The target is a Fur family transcriptional regulator from the bacterium Siphonobacter, and the sequence shown may be only one domain of it. Fur family proteins are bacterial transcription factors, many of which respond to metal ions. The binder is a 92-residue minibinder. Every statement here about binding comes from predicted structures; nothing has been tested at the bench.

Target sequence: MHSINHRIDAYCMERGIRKSIKRNQVATVLERIHESMDAEQVWLLLKKNHFQISIGAVYQALNWLVEHGFVEKQIQSDRKFIYQLSSSELNTSSVSGNEHSL
Starting binder sequence: MIFTVEIVKKDGRISVRITSESTGTSAAVSFSDSASDSEIYDRIDELLLEVKRENGLSEDNVDALGAKVLNGLEYVRAEDSDVTLTPRYRAR

Folding the sequences together gives this model.
Amino acid sequence: MHSINHRIDAYCMERGIRKSIKRNQVATVLERIHESMDAEQVWLLLKKNHFQISIGAVYQALNWLVEHGFVEKQIQSDRKFIYQLSSSELNTSSVSGNEHSL
Amino acid sequence: MIFTVEIVKKDGRISVRITSESTGTSAAVSFSDSASDSEIYDRIDELLLEVKRENGLSEDNVDALGAKVLNGLEYVRAEDSDVTLTPRYRAR
């Protein structure tokens, strides 16, 4: 039972990947909201919480999280991409284990 | 104030041009379609700062413009073939 940040940090340590506060903050926003969001929404929430980050850095963080399986990326009908924690990370965040009907 | 964003993938390169429709001023950047995410997003940040300066945009407006640019850029980067996308942004 660990936050998304703990799981990302463990993942990075196991693989020798440099940790990133920006990735962790982006993932935290997605964990807290529990709904899909576009990159601008993520970025606005980070600024509202006093985290200094450029929109470019938000995209870079989101793309890293998608590449490494923490975030799912979907296209909406207007060529807009939305993001949410992957199904496996959402299940882990709810501390369900195999509690879901899978 | 309306901005036209032109994002073009052609011949292994991507270019992004942002033009103010009211003043006709524009700024652009280009990079390889295989450039790293770090290079691409740093180049876009620099472009957005230039547009902000040239047009006196508020932080909120340049950030919203940037979201439109980067969303369009993600679409263009995902396409295998040459493509042109021209989204628009209205400053508020």

The site on the target combines a helical face with the edge of a nearby strand region. The helices supply Glu40, Trp43, Lys47, Ile55, Gly56, Ala57, Tyr59, Gln60 and Asn63, the strands supply Lys73, Ile75, Arg79, Lys80 and Phe81, and Ser54 sits in a loop. It is a mixed surface: greasy and aromatic patches (Trp43, Ile55, Tyr59, Ile75, Phe81) lie among basic residues (Lys47, Lys73, Arg79, Lys80).

The starting binder meets this site mostly with two helices. On helix 1, Tyr41 lies against the target's Gly56, Tyr59 and Gln60 and hydrogen-bonds to Asn63. On helix 2, Asp63, Ala67, Leu70, Asn71, Glu74 and Tyr75 run along the interface, and Leu85 on a strand adds a contact with the target's Arg79. Each trial below alters the template, meaning the best design so far by prediction.

The first trial makes the substitution L70M, on binder helix 2. Our calculations indicate that L70M disfavors complex formation with the target, so the template stays as it is. In the template, Leu70 rests against the target's Ile55 and Tyr59. Methionine is also hydrophobic, but it is unbranched and more flexible, which may make it a poorer filler here. The variant's own contacts are not predicted reliably enough to describe.

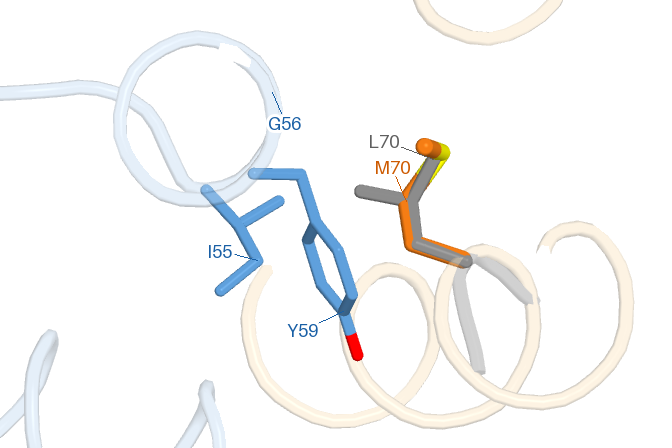
Close-up of L70M with the target's Ile55, Gly56 and Tyr59; the old side chain is gray, the new one orange and the target's residues blue. Dashes in these pictures mark polar contacts in a single prediction; a bond that most other predictions lack is treated as absent in the text.

The second trial combines A64N and N71E, both on helix 2. By the model's reckoning, the double variant is a much weaker binder than the template, which is kept. Ala64 only grazes the target's Glu40. Asn71 does more: its backbone hydrogen-bonds to Tyr59, and its side chain hydrogen-bonds to the backbone of Arg79 and Phe81. Swapping a neutral amide for a negative charge may disturb that network, though the two substitutions are not separated and the variant's pose is uncertain.

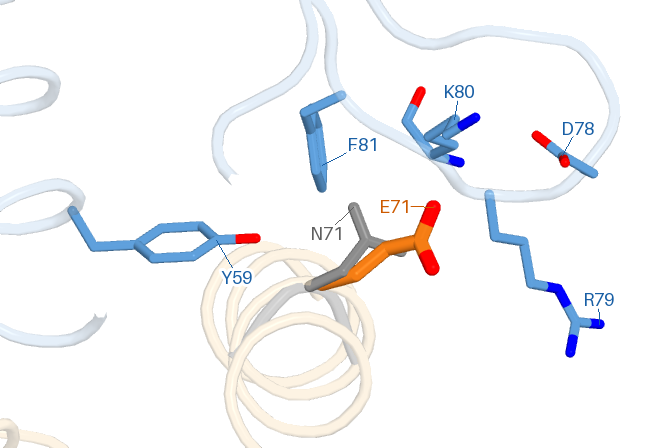
Close-up of N71E, laid onto the earlier design's pose, with the target's Tyr59, Asp78, Arg79, Lys80 and Phe81.

The third trial pairs Y41E on helix 1 with L85M on the strand. The pair is predicted to be a large loss for binding, and the template does not change. Tyr41 covers the target's Gly56, Tyr59 and Gln60 and hydrogen-bonds to Asn63, while Leu85 touches Arg79. Glutamate gives up the aromatic ring and adds a charge, a likely handicap beside Tyr59. How much L85M contributes is unknown, and the model does not place the variant with confidence.

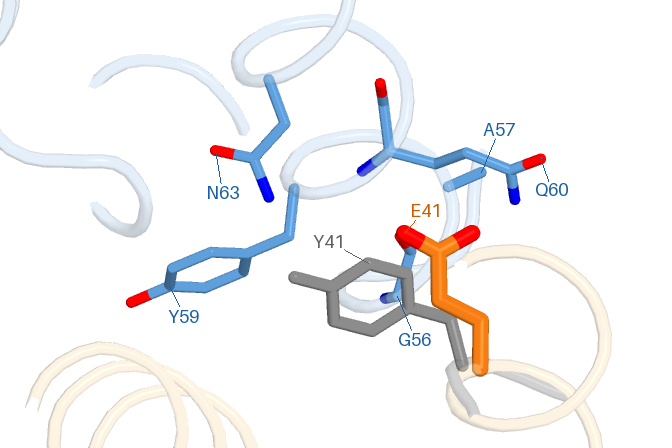
Close-up of Y41E, laid onto the earlier design's pose, with the target's Gly56, Ala57, Tyr59, Gln60 and Asn63.

The fourth trial is D45I, on helix 1. Our calculations indicate that D45I disfavors complex formation with the target; the template stands. Asp45 makes only slight contact with the target's Ser54 and Gly56. A greasy isoleucine cannot offer the polar interactions that aspartate can, which may matter next to a serine. Contacts this light do not fully explain the result, and the variant's pose is unreliable.

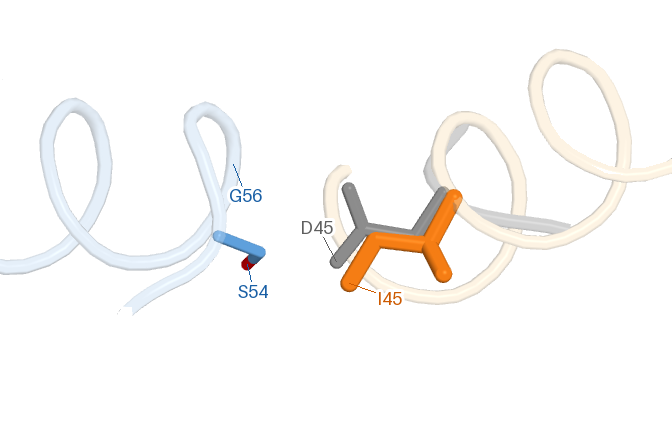
Close-up of D45I, laid onto the earlier design's pose, with the target's Ser54 and Gly56.

The fifth trial joins L70E and Y75F, two positions on helix 2. By the model's reckoning, this variant is a far weaker binder than the template, which is retained. Leu70 sits on the target's Ile55 and Tyr59, and Tyr75 on Ile75 and Arg79. Placing a charged glutamate against the hydrophobic Ile55 is a plausible cause. Y75F keeps the ring and drops only the hydroxyl, but its share cannot be read from a paired change with no dependable pose.

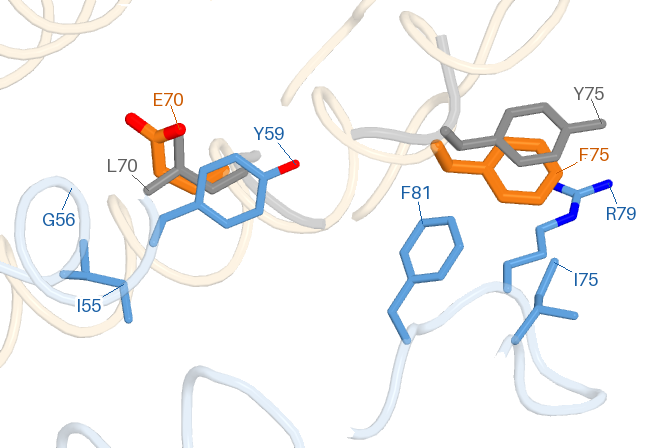
Close-up of L70E and Y75F with the target's Ile55, Gly56, Tyr59, Ile75, Arg79 and Phe81.

The sixth trial is D60S, near the start of the helix 2 contact surface. D60S is predicted to be binding-neutral, and the template is left alone. Asp60 has a faint contact with the target's Lys47, and the serine that replaces it has an equally faint one with Trp43. With so little contact on either side of the change, a negligible effect is unsurprising.

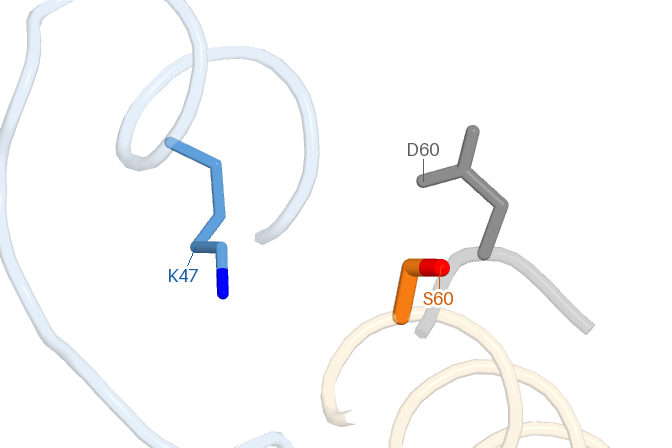
Close-up of D60S with the target's Lys47.

The seventh trial is E74D, on helix 2. Our calculations indicate that E74D disfavors complex formation with the target, and the template remains. Glu74 is a busy residue: it lies against the target's Tyr59 and Phe81, hydrogen-bonds to Asn63 and forms a salt bridge with Lys73. Aspartate keeps the charge but is shorter, so it probably cannot maintain all of these contacts at once. The variant's actual arrangement is not confidently predicted.

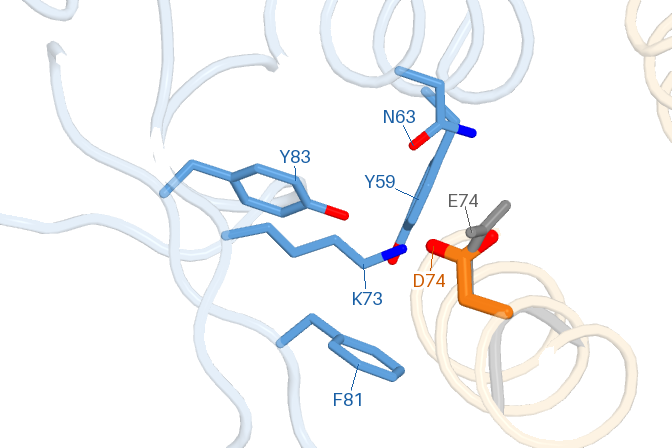
Close-up of E74D, laid onto the earlier design's pose, with the target's Tyr59, Asn63, Lys73, Phe81 and Tyr83.

The eighth trial combines A67S and N71Q, one turn apart on helix 2. By the model's reckoning, the double variant is a stronger binder than the template and becomes the new template. Ala67 sat on the target's Glu40 and Ile55; Ser67 touches them, and Tyr59, only lightly. Gln71 keeps the backbone hydrogen bond to Tyr59 and lies on Lys80, but loses the side chain's hydrogen bonds to the backbone of Arg79 and Phe81. Elsewhere, the binder's Ala78 now meets Phe81. These mixed changes do not clearly explain the gain, nor show which substitution brings it.

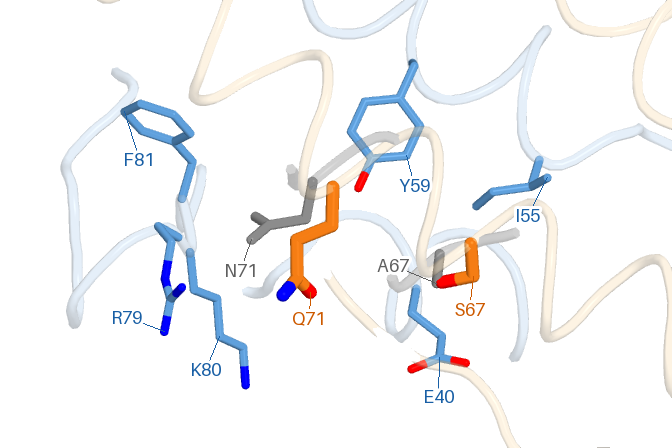
Close-up of N71Q and A67S with the target's Glu40, Ile55, Tyr59, Arg79, Lys80 and Phe81.

The ninth trial pairs S38L with D45L, both on helix 1. The pair is predicted to be a large loss for binding, so the template is unchanged. Ser38 grazes the target's Gln60, and Asp45 grazes Gly56. Both substitutions exchange a small polar or charged side chain for a bulkier greasy one, which may suit these polar surroundings badly. The model gives no trustworthy pose, and the two effects remain entangled.

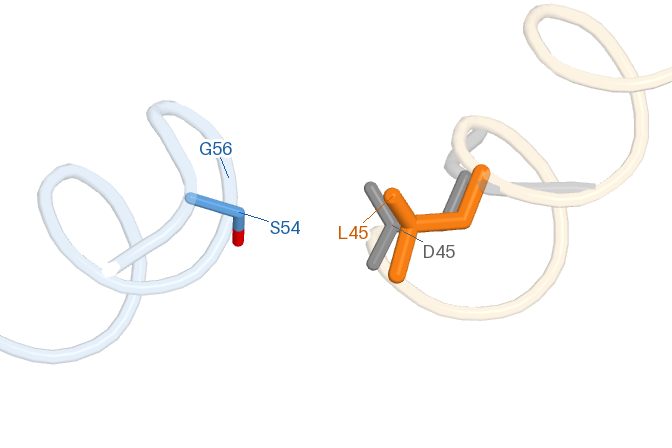
Close-up of D45L, laid onto the earlier design's pose, with the target's Ser54 and Gly56.

The tenth trial is D63I, on helix 2. Our calculations indicate that D63I favors complex formation with the target, and the variant is taken forward as the template. Asp63 lay against the target's Trp43 and formed a salt bridge with Lys47. Ile63 gives up that bridge but covers both Trp43 and Ile55, a natural match of greasy surfaces. In the same model, the binder's Asp45 hydrogen-bonds to Ser54 and to the backbone of Gly56, and Glu59 reaches Trp43, while Tyr75 loses Ile75 and Ala78 loses Phe81.

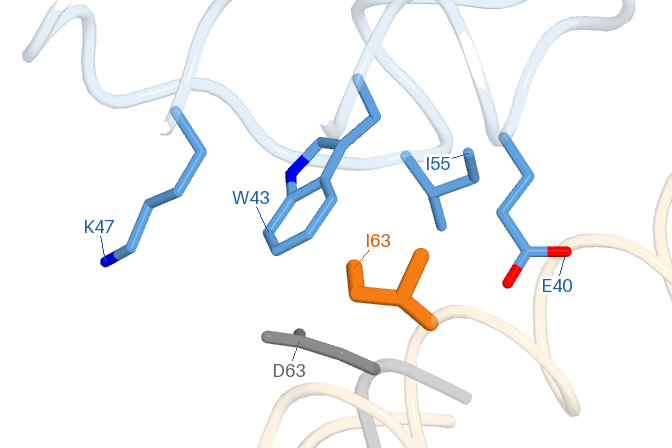
Close-up of D63I with the target's Glu40, Trp43, Lys47 and Ile55.

The eleventh trial joins E59S and D60E, neighbors on helix 2. By the model's reckoning, the double variant is a weaker binder than the template, which is kept. Glu59 lies on the target's Trp43 and forms a salt bridge with Lys47; Ser59 only skims both. Glu60 has no lasting contact, where Asp60 had a slight one with Trp43. Losing the negative charge opposite Lys47 is the likelier reason, although the pair was not split.

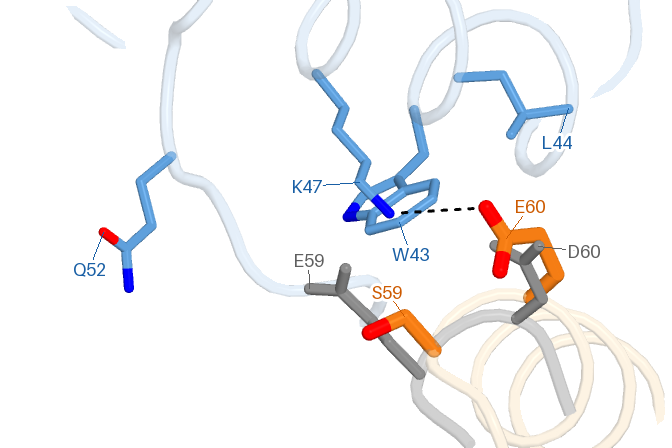
Close-up of E59S and D60E with the target's Trp43, Leu44, Lys47 and Gln52.

The twelfth trial combines D45L on helix 1 with Y75D on helix 2. The combination is predicted to be a large loss for binding, and the template holds. Asp45 hydrogen-bonds to the target's Ser54 and to the backbone of Gly56, which leucine's side chain cannot do. Tyr75 lies against Arg79, and aspartate removes its aromatic ring. Either change could hurt, and the uncertain pose does not say which dominates.

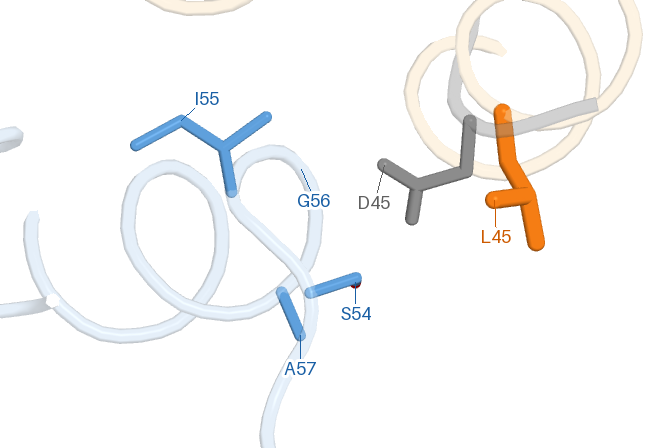
Close-up of D45L, laid onto the earlier design's pose, with the target's Ser54, Ile55, Gly56 and Ala57.

The thirteenth trial is Q71S, on helix 2. Our calculations indicate that Q71S is neutral toward complex formation with the target, and the template stays. Gln71 brushes the target's Tyr59, Arg79, Lys80 and Phe81 without a firm hold on any of them. Ser71 reaches less widely but hydrogen-bonds to Tyr59. One polar contact may simply make up for several weak ones.

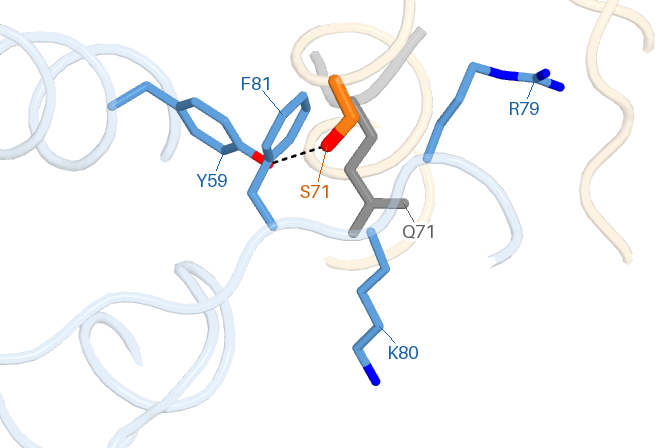
Close-up of Q71S with the target's Tyr59, Arg79, Lys80 and Phe81.

The fourteenth trial is Q71N, at the same position, and restores the residue found in the starting binder. By the model's reckoning, the Q71N variant is a stronger binder than the template and replaces it. The light touches of Gln71 give way to a hydrogen bond between Asn71 and the target's Tyr59. Asparagine carries the same amide on a shorter side chain, which may fit the space better.

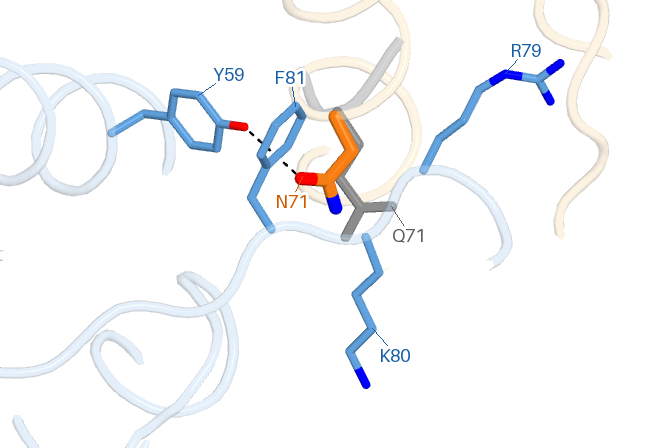
Close-up of Q71N with the target's Tyr59, Arg79, Lys80 and Phe81.

The fifteenth trial is D45Y, on helix 1. D45Y is predicted to be a large loss for binding, so the template is not replaced. Asp45 holds hydrogen bonds to the target's Ser54 and to the backbone of Gly56. Tyrosine has a polar hydroxyl, but it is much larger and lacks the negative charge, so it probably cannot take aspartate's place. Its own contacts are not confidently modelled.

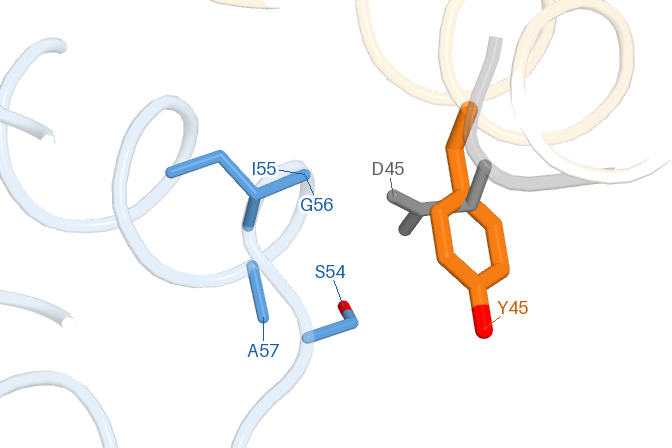
Close-up of D45Y with the target's Ser54, Ile55, Gly56 and Ala57.

The sixteenth trial pairs L70K with N71L, adjacent on helix 2. Our calculations indicate that the pair strongly disfavors complex formation with the target, and the template is retained. Leu70 covers the target's Ile55 and Tyr59, and Asn71 hydrogen-bonds to Tyr59. In the variant, the binder settles in a different pose and neither new side chain keeps a lasting contact. The pair puts a charge where a greasy residue was and a greasy residue where a polar one was, a likely double mismatch.

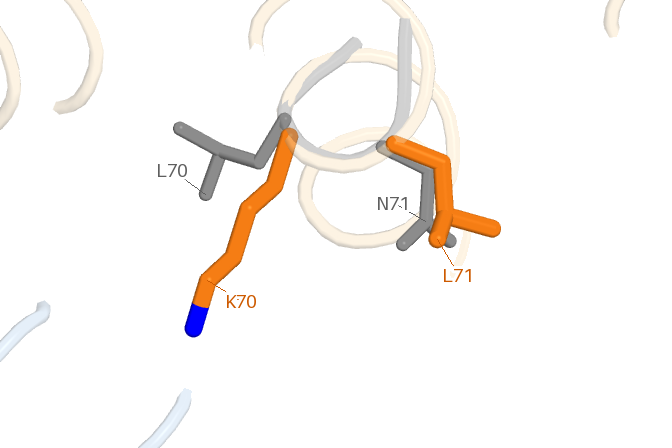
Close-up of L70K and N71L, with the old binder laid onto the new pose; no target residue is close enough to be drawn.

The seventeenth trial combines Y41F on helix 1 with R92Q at the chain's end. By the model's reckoning, the double variant is a stronger binder than the template and takes its place. Phe41 keeps the contacts with the target's Gly56, Tyr59 and Gln60 but loses tyrosine's hydrogen bond to Asn63, which the binder's Asp37 now makes instead. Residue 92 has no lasting contact before or after. Keeping the ring while Asp37 supplies the polar contact may explain the gain, but R92Q was not tested apart.

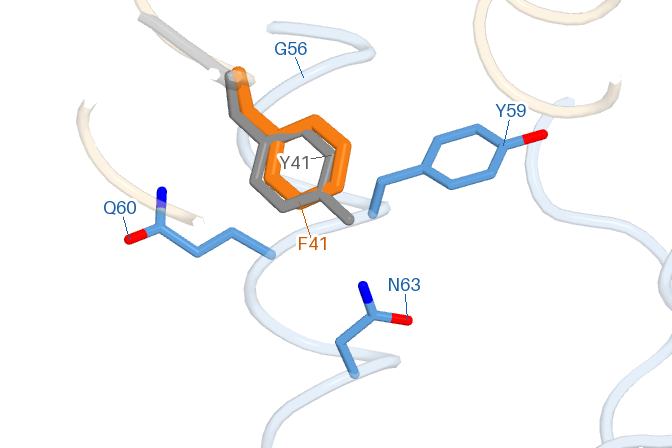
Close-up of Y41F with the target's Gly56, Tyr59, Gln60 and Asn63.

This last variant is the best design overall, predicted to bind far better than the starting binder. It differs from that binder by Y41F, D63I, A67S and R92Q; position 71 is asparagine again.

Best binder sequence: MIFTVEIVKKDGRISVRITSESTGTSAAVSFSDSASDSEIFDRIDELLLEVKRENGLSEDNVIALGSKVLNGLEYVRAEDSDVTLTPRYRAQ

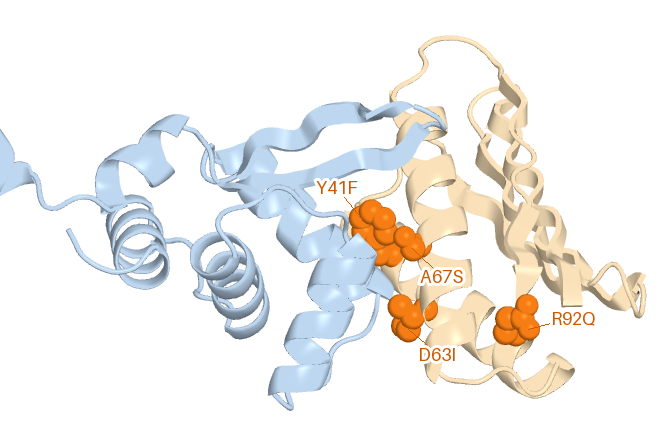
The whole complex, with the target in pale blue, the binder in pale orange and the side chains that differ from the starting binder shown as orange spheres.

Taken together, the predictions favor a binder that matches this target's patches one by one. Against the target's Ile55 and Tyr59, position 70 wants leucine: methionine alone is predicted to be worse, and the pairs that put glutamate or lysine there fare far worse. Position 63, facing Trp43 and Ile55, favors a greasy isoleucine over aspartate. Position 41 appears to need an aromatic ring over Gly56, Tyr59 and Gln60; phenylalanine serves, with Asp37 meeting Asn63, although both changes tried there came in pairs.

Acidic side chains belong at particular points. Position 45 favors aspartate near Ser54 and Gly56, since isoleucine and tyrosine each lose alone and leucine loses in both of its pairs. Position 74 favors glutamate, whose length seems to matter for reaching Lys73 and Asn63 together. Glu59 probably helps by pairing with Lys47, though its removal was tested only alongside a change at position 60, where serine alone makes no difference.

Position 71 wants a small, neutral polar residue near Tyr59, with asparagine predicted better than glutamine or serine; the pairs containing glutamate or leucine there do far worse. Serine at 67 is compatible with the best design, but its own effect is unproven. Tyrosine at 75 and leucine at 85 are sensible to keep, on weaker evidence, because they were changed only in pairs. What to avoid, then, is charge against the Ile55 and Tyr59 patch, greasy or bulky replacements for Asp45, and shortening Glu74.